Editing a nanobody against NADH-quinone oxidoreductase subunit I

The target is bacterial NADH-quinone oxidoreductase subunit I, or possibly one domain of it: MAKIFGAVEIDTNRCKGCNLCVVACPADVLSLQPKEVNDRGYHFAYAVSEEKCVGCGSCAAVCPDACIEVYRVVKKDA

The starting nanobody, with each chain numbered sequentially: QVQLQESGGGLVQAGGSLRLSCAASGNTSSIILDGWYRQAPGKEREFVAGINRRGKTAYADSVKGRFTISRDNAKNTVYLQMNSLKPEDTAVYYCAVLDYYYGHYYLSWSYWGQGTQVTVSS

Predicted structure:
């Protein structure tokens, strides 16, 4: 039986760490890096619980720096 | 459909404070996020602040520590408290909401207000 999962791809160097994608996500998939910064000095967003993503697109819809793409992935049982 | 109405804008001296309100009407049951944007003449619209229904917040770097977003769930109203205002904060301020289903389909904020002018004089 096939399952549909969400996945996110984040251009971390474009991210300014505003936290908007984190608060937009209904499944708590995203967080800001607590220690790491990108080349511009921002604590960028990353998928802390990527298994929870359902591919809704809310984070991409609101990102002011347009750094997020959302995908739906079909995974088949072996 | 959701209608948004901003209020509370005006003229204020630098260092002063204003409180903006955004009242939502219509079917708000699937709104998951409220936000504020602003646009100064000749500049792109920029993100200011956002809040989800659990009260978690997001801020642009330029306003962090000076602006506070909050929400009154009973009144379907979001607020932006703006303290320590600077001339650079002069802009038309817009509220917006993200509808979960609408945002999924269009990959954008779902509804926008008409805007309220904030002018900060030196």
């Amino acid at each position: 039986m096939a399952k549909i999962f969400g996945a996110v791809e984040i251009d971390t160097n474009r991210c300014k760490g505003c936290n908007l994608c984190v608060v937009a996500c209904p499944a708590d998939v995203l967080s800001l890096q607590p220690k790491e910064v990108n080349d511009r000095g921002y604590h960028f967003a990353y998928a802390v619980s990527e298994e929870k993503c359902v591919g809704c697109g809310s984070c991409a819809a609101v990102c002011p720096d347009a750094c997020i793409e959302v995908y739906r992935v079909v995974k088949k049982d072996a | 459909q959701v209608q948004l109405q901003e209020s509370g804008g005006g003229l204020v001296q630098a260092g002063g404070s204003l409180r903006l309100s955004c009242a939502a009407s219509g079917n708000t049951s699937s709104i998951i996020l409220d936000g504020w944007y602003r646009q100064a003449p000749g500049k792109e619209r920029e993100f200011v602040a956002g809040i989800n229904r659990r009260g978690k917040t997001a801020y642009a770097d330029s306003v962090k520590g000076r602006f506070t977003i909050s929400r009154d769930n009973a009144k379907n109203t979001v607020y932006l408290q703006m303290n320590s205002l600077k001339p650079e904060d002069t802009a038309v301020y817009y509220c917006a909401v993200l509808d979960y289903y609408y945002g999924h389909y269009y990959l954008s904020w779902s509804y926008w207000g008409q805007g309220t002018q904030v002018t900060v004089s030196s």

Every structure here is computed, and every binding outcome is inferred from those structures without measurement.

1. What happens when the binder takes L33E, G50F and R54K? Predicted binding is sharply reduced, and no reliable pose emerges. Before, Leu33 in CDR1 packs against the target's Leu20, Val23, Ala24 and Val62, Gly50 grazes its Leu20, and Arg54 pairs with its Asp28. Burying a charge against that hydrophobic patch is probably costly, as is crowding it with a ring.

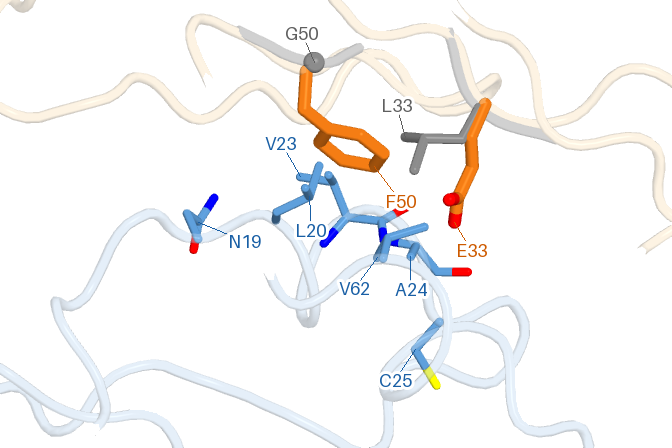
L33E and G50F near target Leu20, Val23 and Ala24, with old side chains gray, new ones orange and target residues blue. The close-ups each come from a single predicted structure, whose polar contacts are dashed; the description keeps to bonds found in a majority of the models.

2. How do G50D, A58S and Y100R fare? They are computed to be highly unfavorable, leaving the pose uncertain. Originally, Ala58 in CDR2 rests on target Asn19 and Leu20, and Tyr100 in CDR3 on target Pro26 and Cys56. All three edits add polarity beside largely nonpolar surface, which may explain the loss.

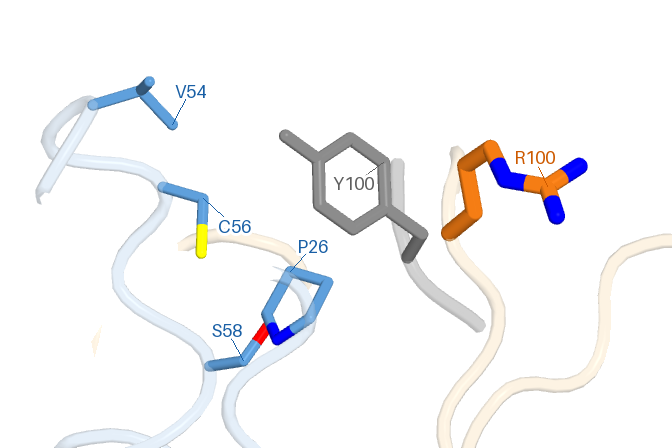
Y100R with target Pro26, Val54, Cys56 and Ser58.

3. What about D34H, R54N and L107G? Predicted binding is essentially unchanged. Binder position 34 makes no lasting contact either way, Asn54 gives up the salt bridge to target Asp28, and Gly107 trades packing on target Gly57 for a brush with Ala61. The bridge appears dispensable here, but the starting design remains the running best.

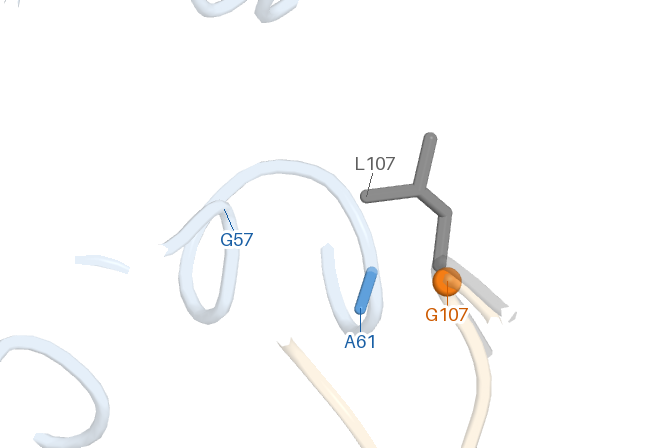
L107G beside target Gly57 and Ala61.

4. Can CDR3 accept L98N, G103L and L107S? The variant is far inferior by the computed score and has no dependable pose. Leu98's packing on target Ser58 and Leu107's on target Gly57 are entrusted to polar side chains. Gly103 has no steady contact, but replacing it could restrict the loop's shape.

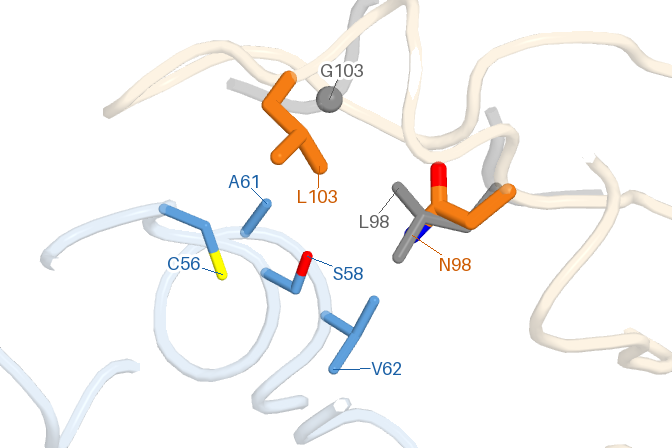
G103L and L98N with target Cys56, Ser58, Ala61 and Val62.

5. Where do G50H, T57R and S108Y lead? Predicted binding is greatly reduced, with no trustworthy pose. Beforehand, binder Thr57 hydrogen-bonds through its backbone to target Asn19, while Gly50 and Ser108 just reach target Leu20 and Ala61. Each replacement is bulkier, so crowding is plausible.

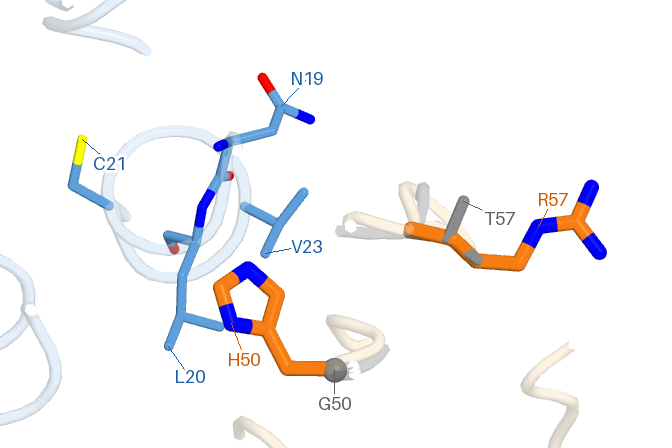
G50H and T57R near target Asn19, Leu20 and Val23.

6. What follows from N52S, R54K and S108D? The combination is computed to be unfavorable. Binder Asn52 packs on target Val23 and hydrogen-bonds to its backbone, whereas the shorter serine hardly reaches it; binder Leu33 also loses Val23. Lys54 leaves target Asp28, and Asp108 still only skims Ala61. New links from binder Lys56 to Asp28 and Tyr37 to the Val62 backbone apparently do not compensate.

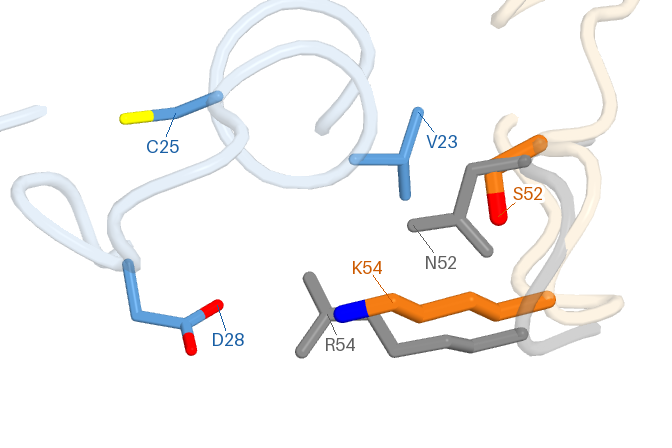
N52S and R54K with target Val23, Cys25 and Asp28.

7. How does the binder respond to I32L, H104M and W109F? Its predicted binding is strongly reduced. Leu32 and Met104 replace glancing contacts with packing on target Pro26 and Cys56, respectively. However, Phe109 keeps target Val62 without reaching Leu20 as tryptophan does, and binder Leu33 loses target Ala24. Thinner coverage of the hydrophobic patch may outweigh the gains.

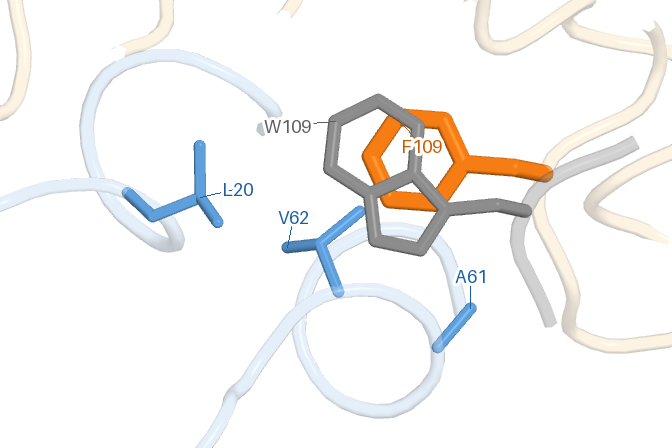
W109F beside target Leu20, Ala61 and Val62.

8. What comes of G50S, K56R and G103L? By the computed score they are much inferior, and the pose is unresolved. Binder Lys56 originally lies against target Val23, where arginine's broad tip might fit differently. Both glycines have also been replaced in earlier steps that lost the pose, making them suspects without isolating either.

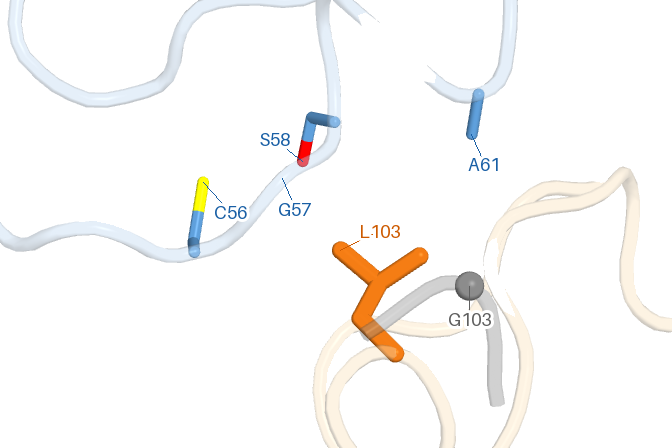
G103L with target Cys56, Gly57, Ser58 and Ala61.

9. And R54N, Y105P and L107G? Predicted binding is reduced. Positions 54 and 107 lose the same contacts as in step 3, while binder His104 gains packing on target Ser58. Neither Tyr105 nor Pro105 holds the target, so contacts do not explain the difference. Proline may constrain CDR3, though step 3 also included D34H.

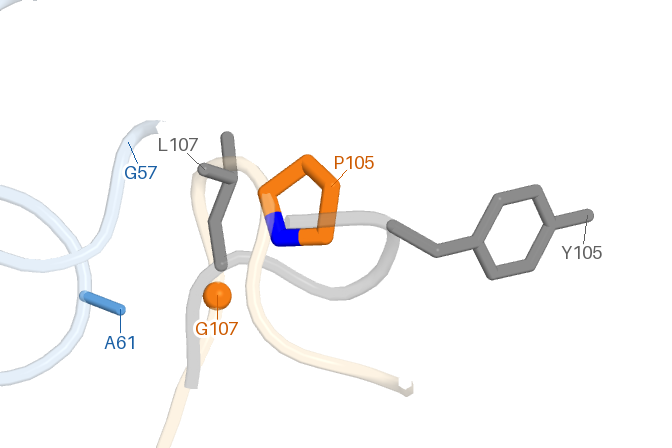
L107G and Y105P with target Gly57 and Ala61.

10. What do L33G, G50A and Y59S bring? They are computed to be very unfavorable, and no convincing pose forms. Glycine removes the binder's Leu33 side chain from the hydrophobic patch, and alanine adds a methyl near target Leu20. Binder Tyr59 bonds backbone to backbone with target Cys18, which serine could in principle preserve.

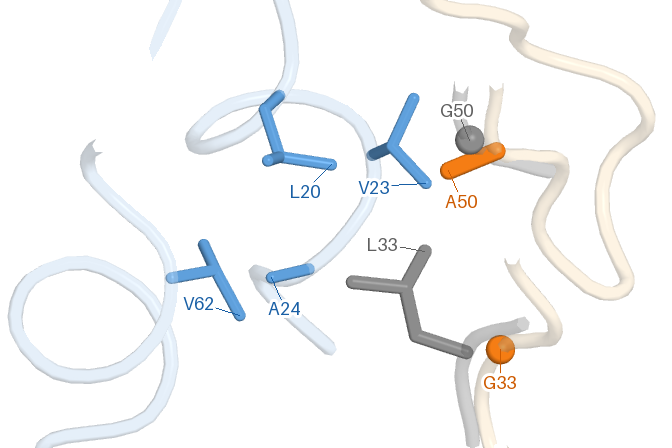
L33G and G50A facing target Leu20, Val23, Ala24 and Val62.

11. How do T57P, Y106L and L107V compare? Predicted binding is improved, and this variant becomes the running best. Where binder Tyr106 has no steady contact, leucine packs on target Ser58 and forms a backbone hydrogen bond with the backbone of Cys56. Pro57 retains the bond to target Asn19, presumably through its carbonyl, while Val107 gives up target Gly57 and grazes Ala61. Closer seating of CDR3 is a likely cause, although the edits arrive together.

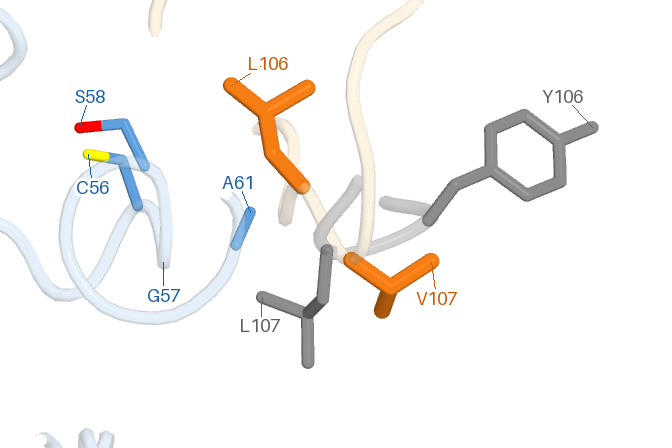
Y106L and L107V with target Cys56, Gly57, Ser58 and Ala61.

12. From this new running best, what do P57A, Y102I and L106Y do? The result is inferior by the computed score. Ala57 loses the bond to target Asn19, Ile102 loses tyrosine's packing on target Val54, and Tyr106 lets go of target Cys56 and Ser58. Binder Tyr105, which in the running best lies on target Cys56, Gly57 and Arg72, also disengages. Gains on target Val62 and Ala60 seem insufficient to offset this.

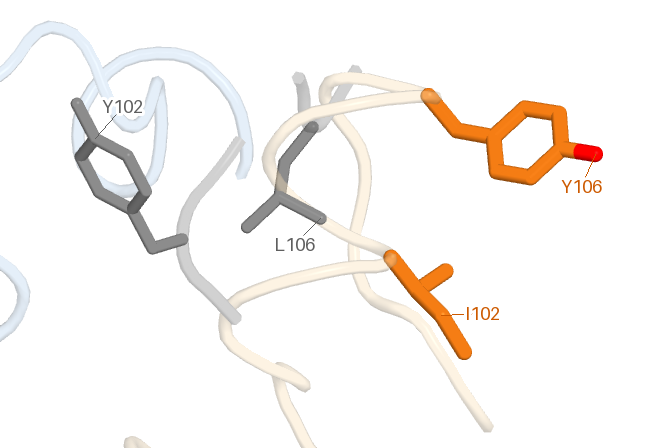
L106Y and Y102I, with no target residue near enough to draw.

13. What is the effect of G50S, L98V and L106Y? Predicted binding is heavily reduced, without a credible pose. In the running best, Leu98 spans target Ser58 and Val62, which valine may be too short to do. Serine again fills the space near target Leu20, and tyrosine puts the contacts of binder position 106 at risk.

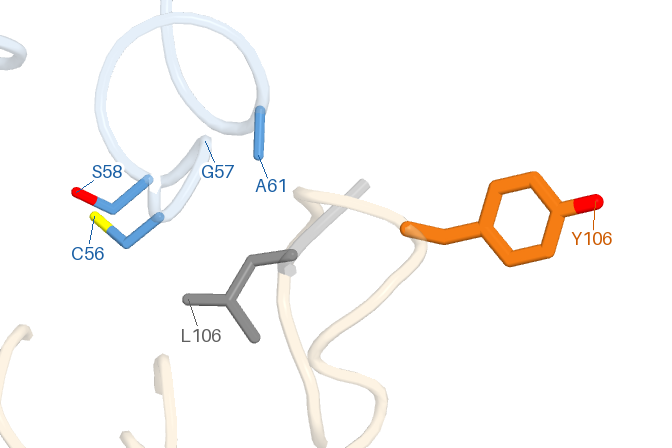
L106Y near target Cys56, Gly57, Ser58 and Ala61.

14. Is there room for P57H, A58Y and L106F? The trio is computed to be deeply unfavorable, with no settled pose. Binder Pro57 and Ala58 sit close against target Asn19, and Leu106 against target Cys56. Aromatic rings could push apart surfaces whose backbone hydrogen bonds need a close approach.

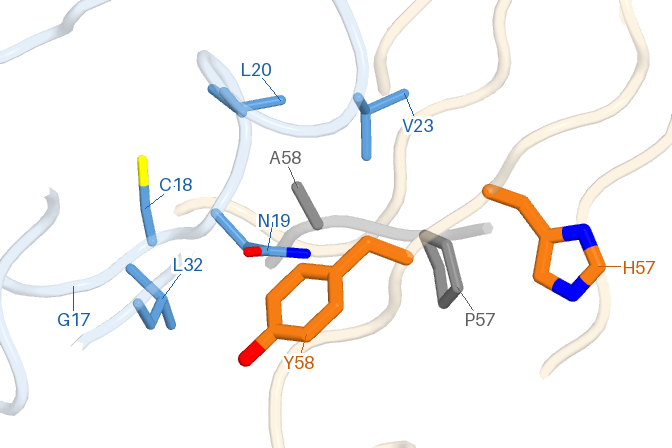
A58Y and P57H near target Cys18, Asn19, Leu20 and Val23.

15. What of L33S, G103A and L106F? This variant is vastly inferior by the computed score, its pose undetermined. Serine cannot match Leu33's coverage of target Leu20, Val23 and Ala24. Alanine may stiffen CDR3 where Gly103 skims target Ile4 and Arg72, and phenylalanine may crowd target Cys56. The share of each is unknown.

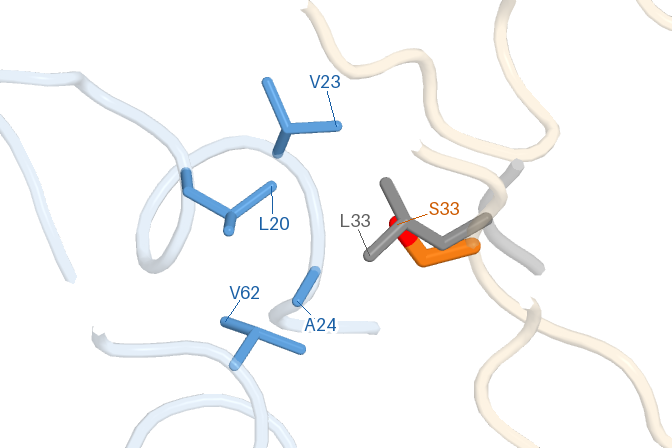
L33S facing target Leu20, Val23, Ala24 and Val62.

16. How do R54G, G103Y and L106P turn out? Predicted binding is reduced. Gly54 drops the bridge to target Asp28, and Tyr103 finds no steady partner. Pro106, lacking a backbone NH, loses the bond to target Cys56 and packs on Ala61 in place of Ser58. Binder Trp109 gains target Leu20, but Tyr102 and Tyr105 lose target Val54 and Gly57, suggesting a shifted CDR3.

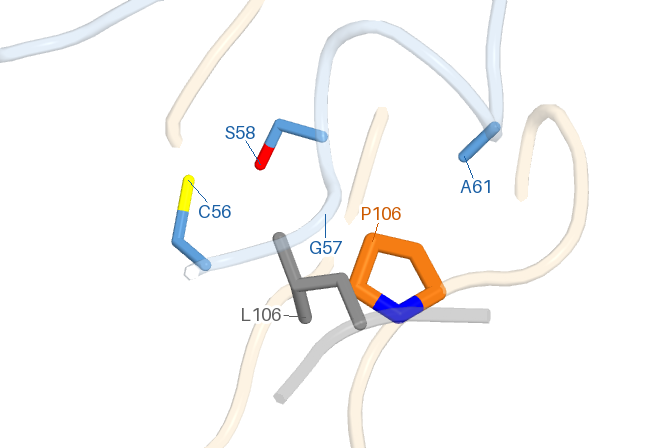
L106P with target Cys56, Gly57, Ser58 and Ala61.

17. Do I32V, Y59Q and Y102F matter? Predicted binding stays about level, so the running best stands. Gln59 keeps the backbone bond to target Cys18, which evidently does not require tyrosine. Val32 sheds faint contacts and Phe102 loses target Val54, perhaps balanced by binder Leu33 gaining target Val62 and Trp109 gaining Leu20.

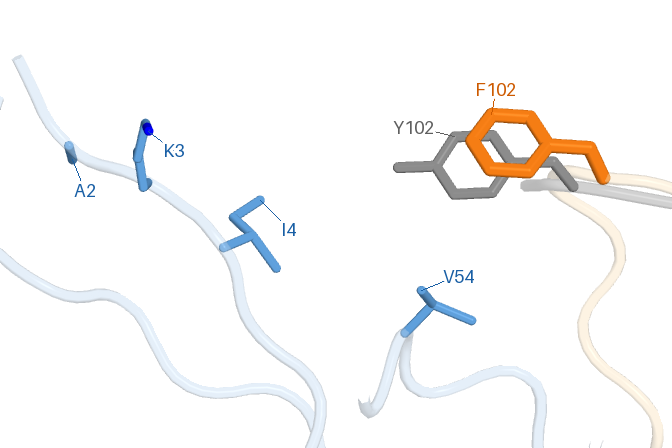
Y102F with target Ala2, Lys3, Ile4 and Val54.

18. What do P57G, L106I and V107T yield? The variant is superior by the computed score and becomes the running best. Gly57 keeps the bond to target Asn19, Ile106 keeps target Cys56 and Ser58, and Thr107 grazes target Ala61 as valine does. These matching contacts do not explain the gain.

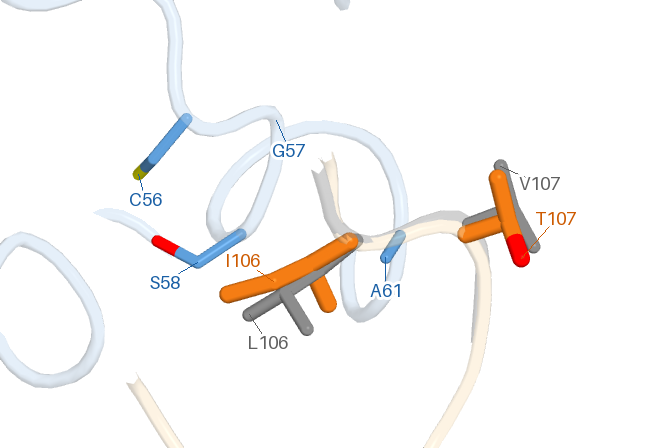
L106I and V107T with target Cys56, Gly57, Ser58 and Ala61.

The best design overall comes from step 18, carrying T57G, Y106I and L107T relative to the start, with improved predicted binding and a confidently modelled interface: QVQLQESGGGLVQAGGSLRLSCAASGNTSSIILDGWYRQAPGKEREFVAGINRRGKGAYADSVKGRFTISRDNAKNTVYLQMNSLKPEDTAVYYCAVLDYYYGHYITSWSYWGQGTQVTVSS

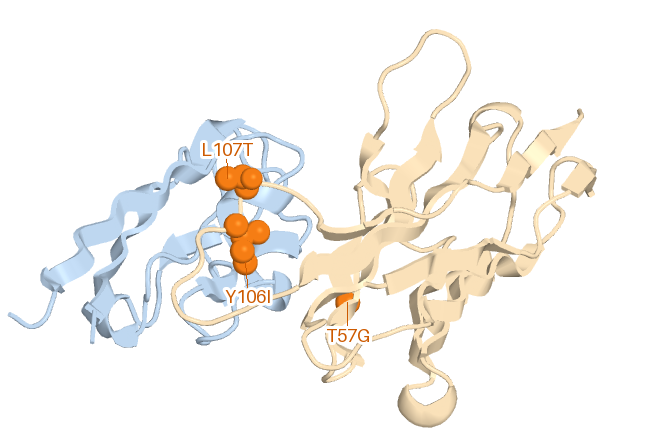
The final complex, with the target pale blue, the binder pale orange and side chains that differ from the start as orange spheres.

What does this target want from a binder? The predictions favor hydrophobic coverage of its Leu20, Val23, Ala24 and Val62, supplied by binder Leu33, Phe47, Leu98 and Trp109. In CDR2, they favor Asn52 against target Val23, a small residue at 58, and backbone bonds from positions 57 and 59 to target Asn19 and Cys18. Threonine, proline and glycine all sustain the bond at 57, while Arg54's salt bridge appears optional.

In CDR3, the predictions favor leucine or isoleucine at 106, against target Cys56 and Ser58, with Tyr100 and Tyr105 packing nearby and valine or threonine at 107. They disfavor variants that replace binder Gly50 or Gly103, make position 33 small or polar, or put an aromatic residue or proline at 106. Since every step combines edits, these preferences for individual positions remain inferences.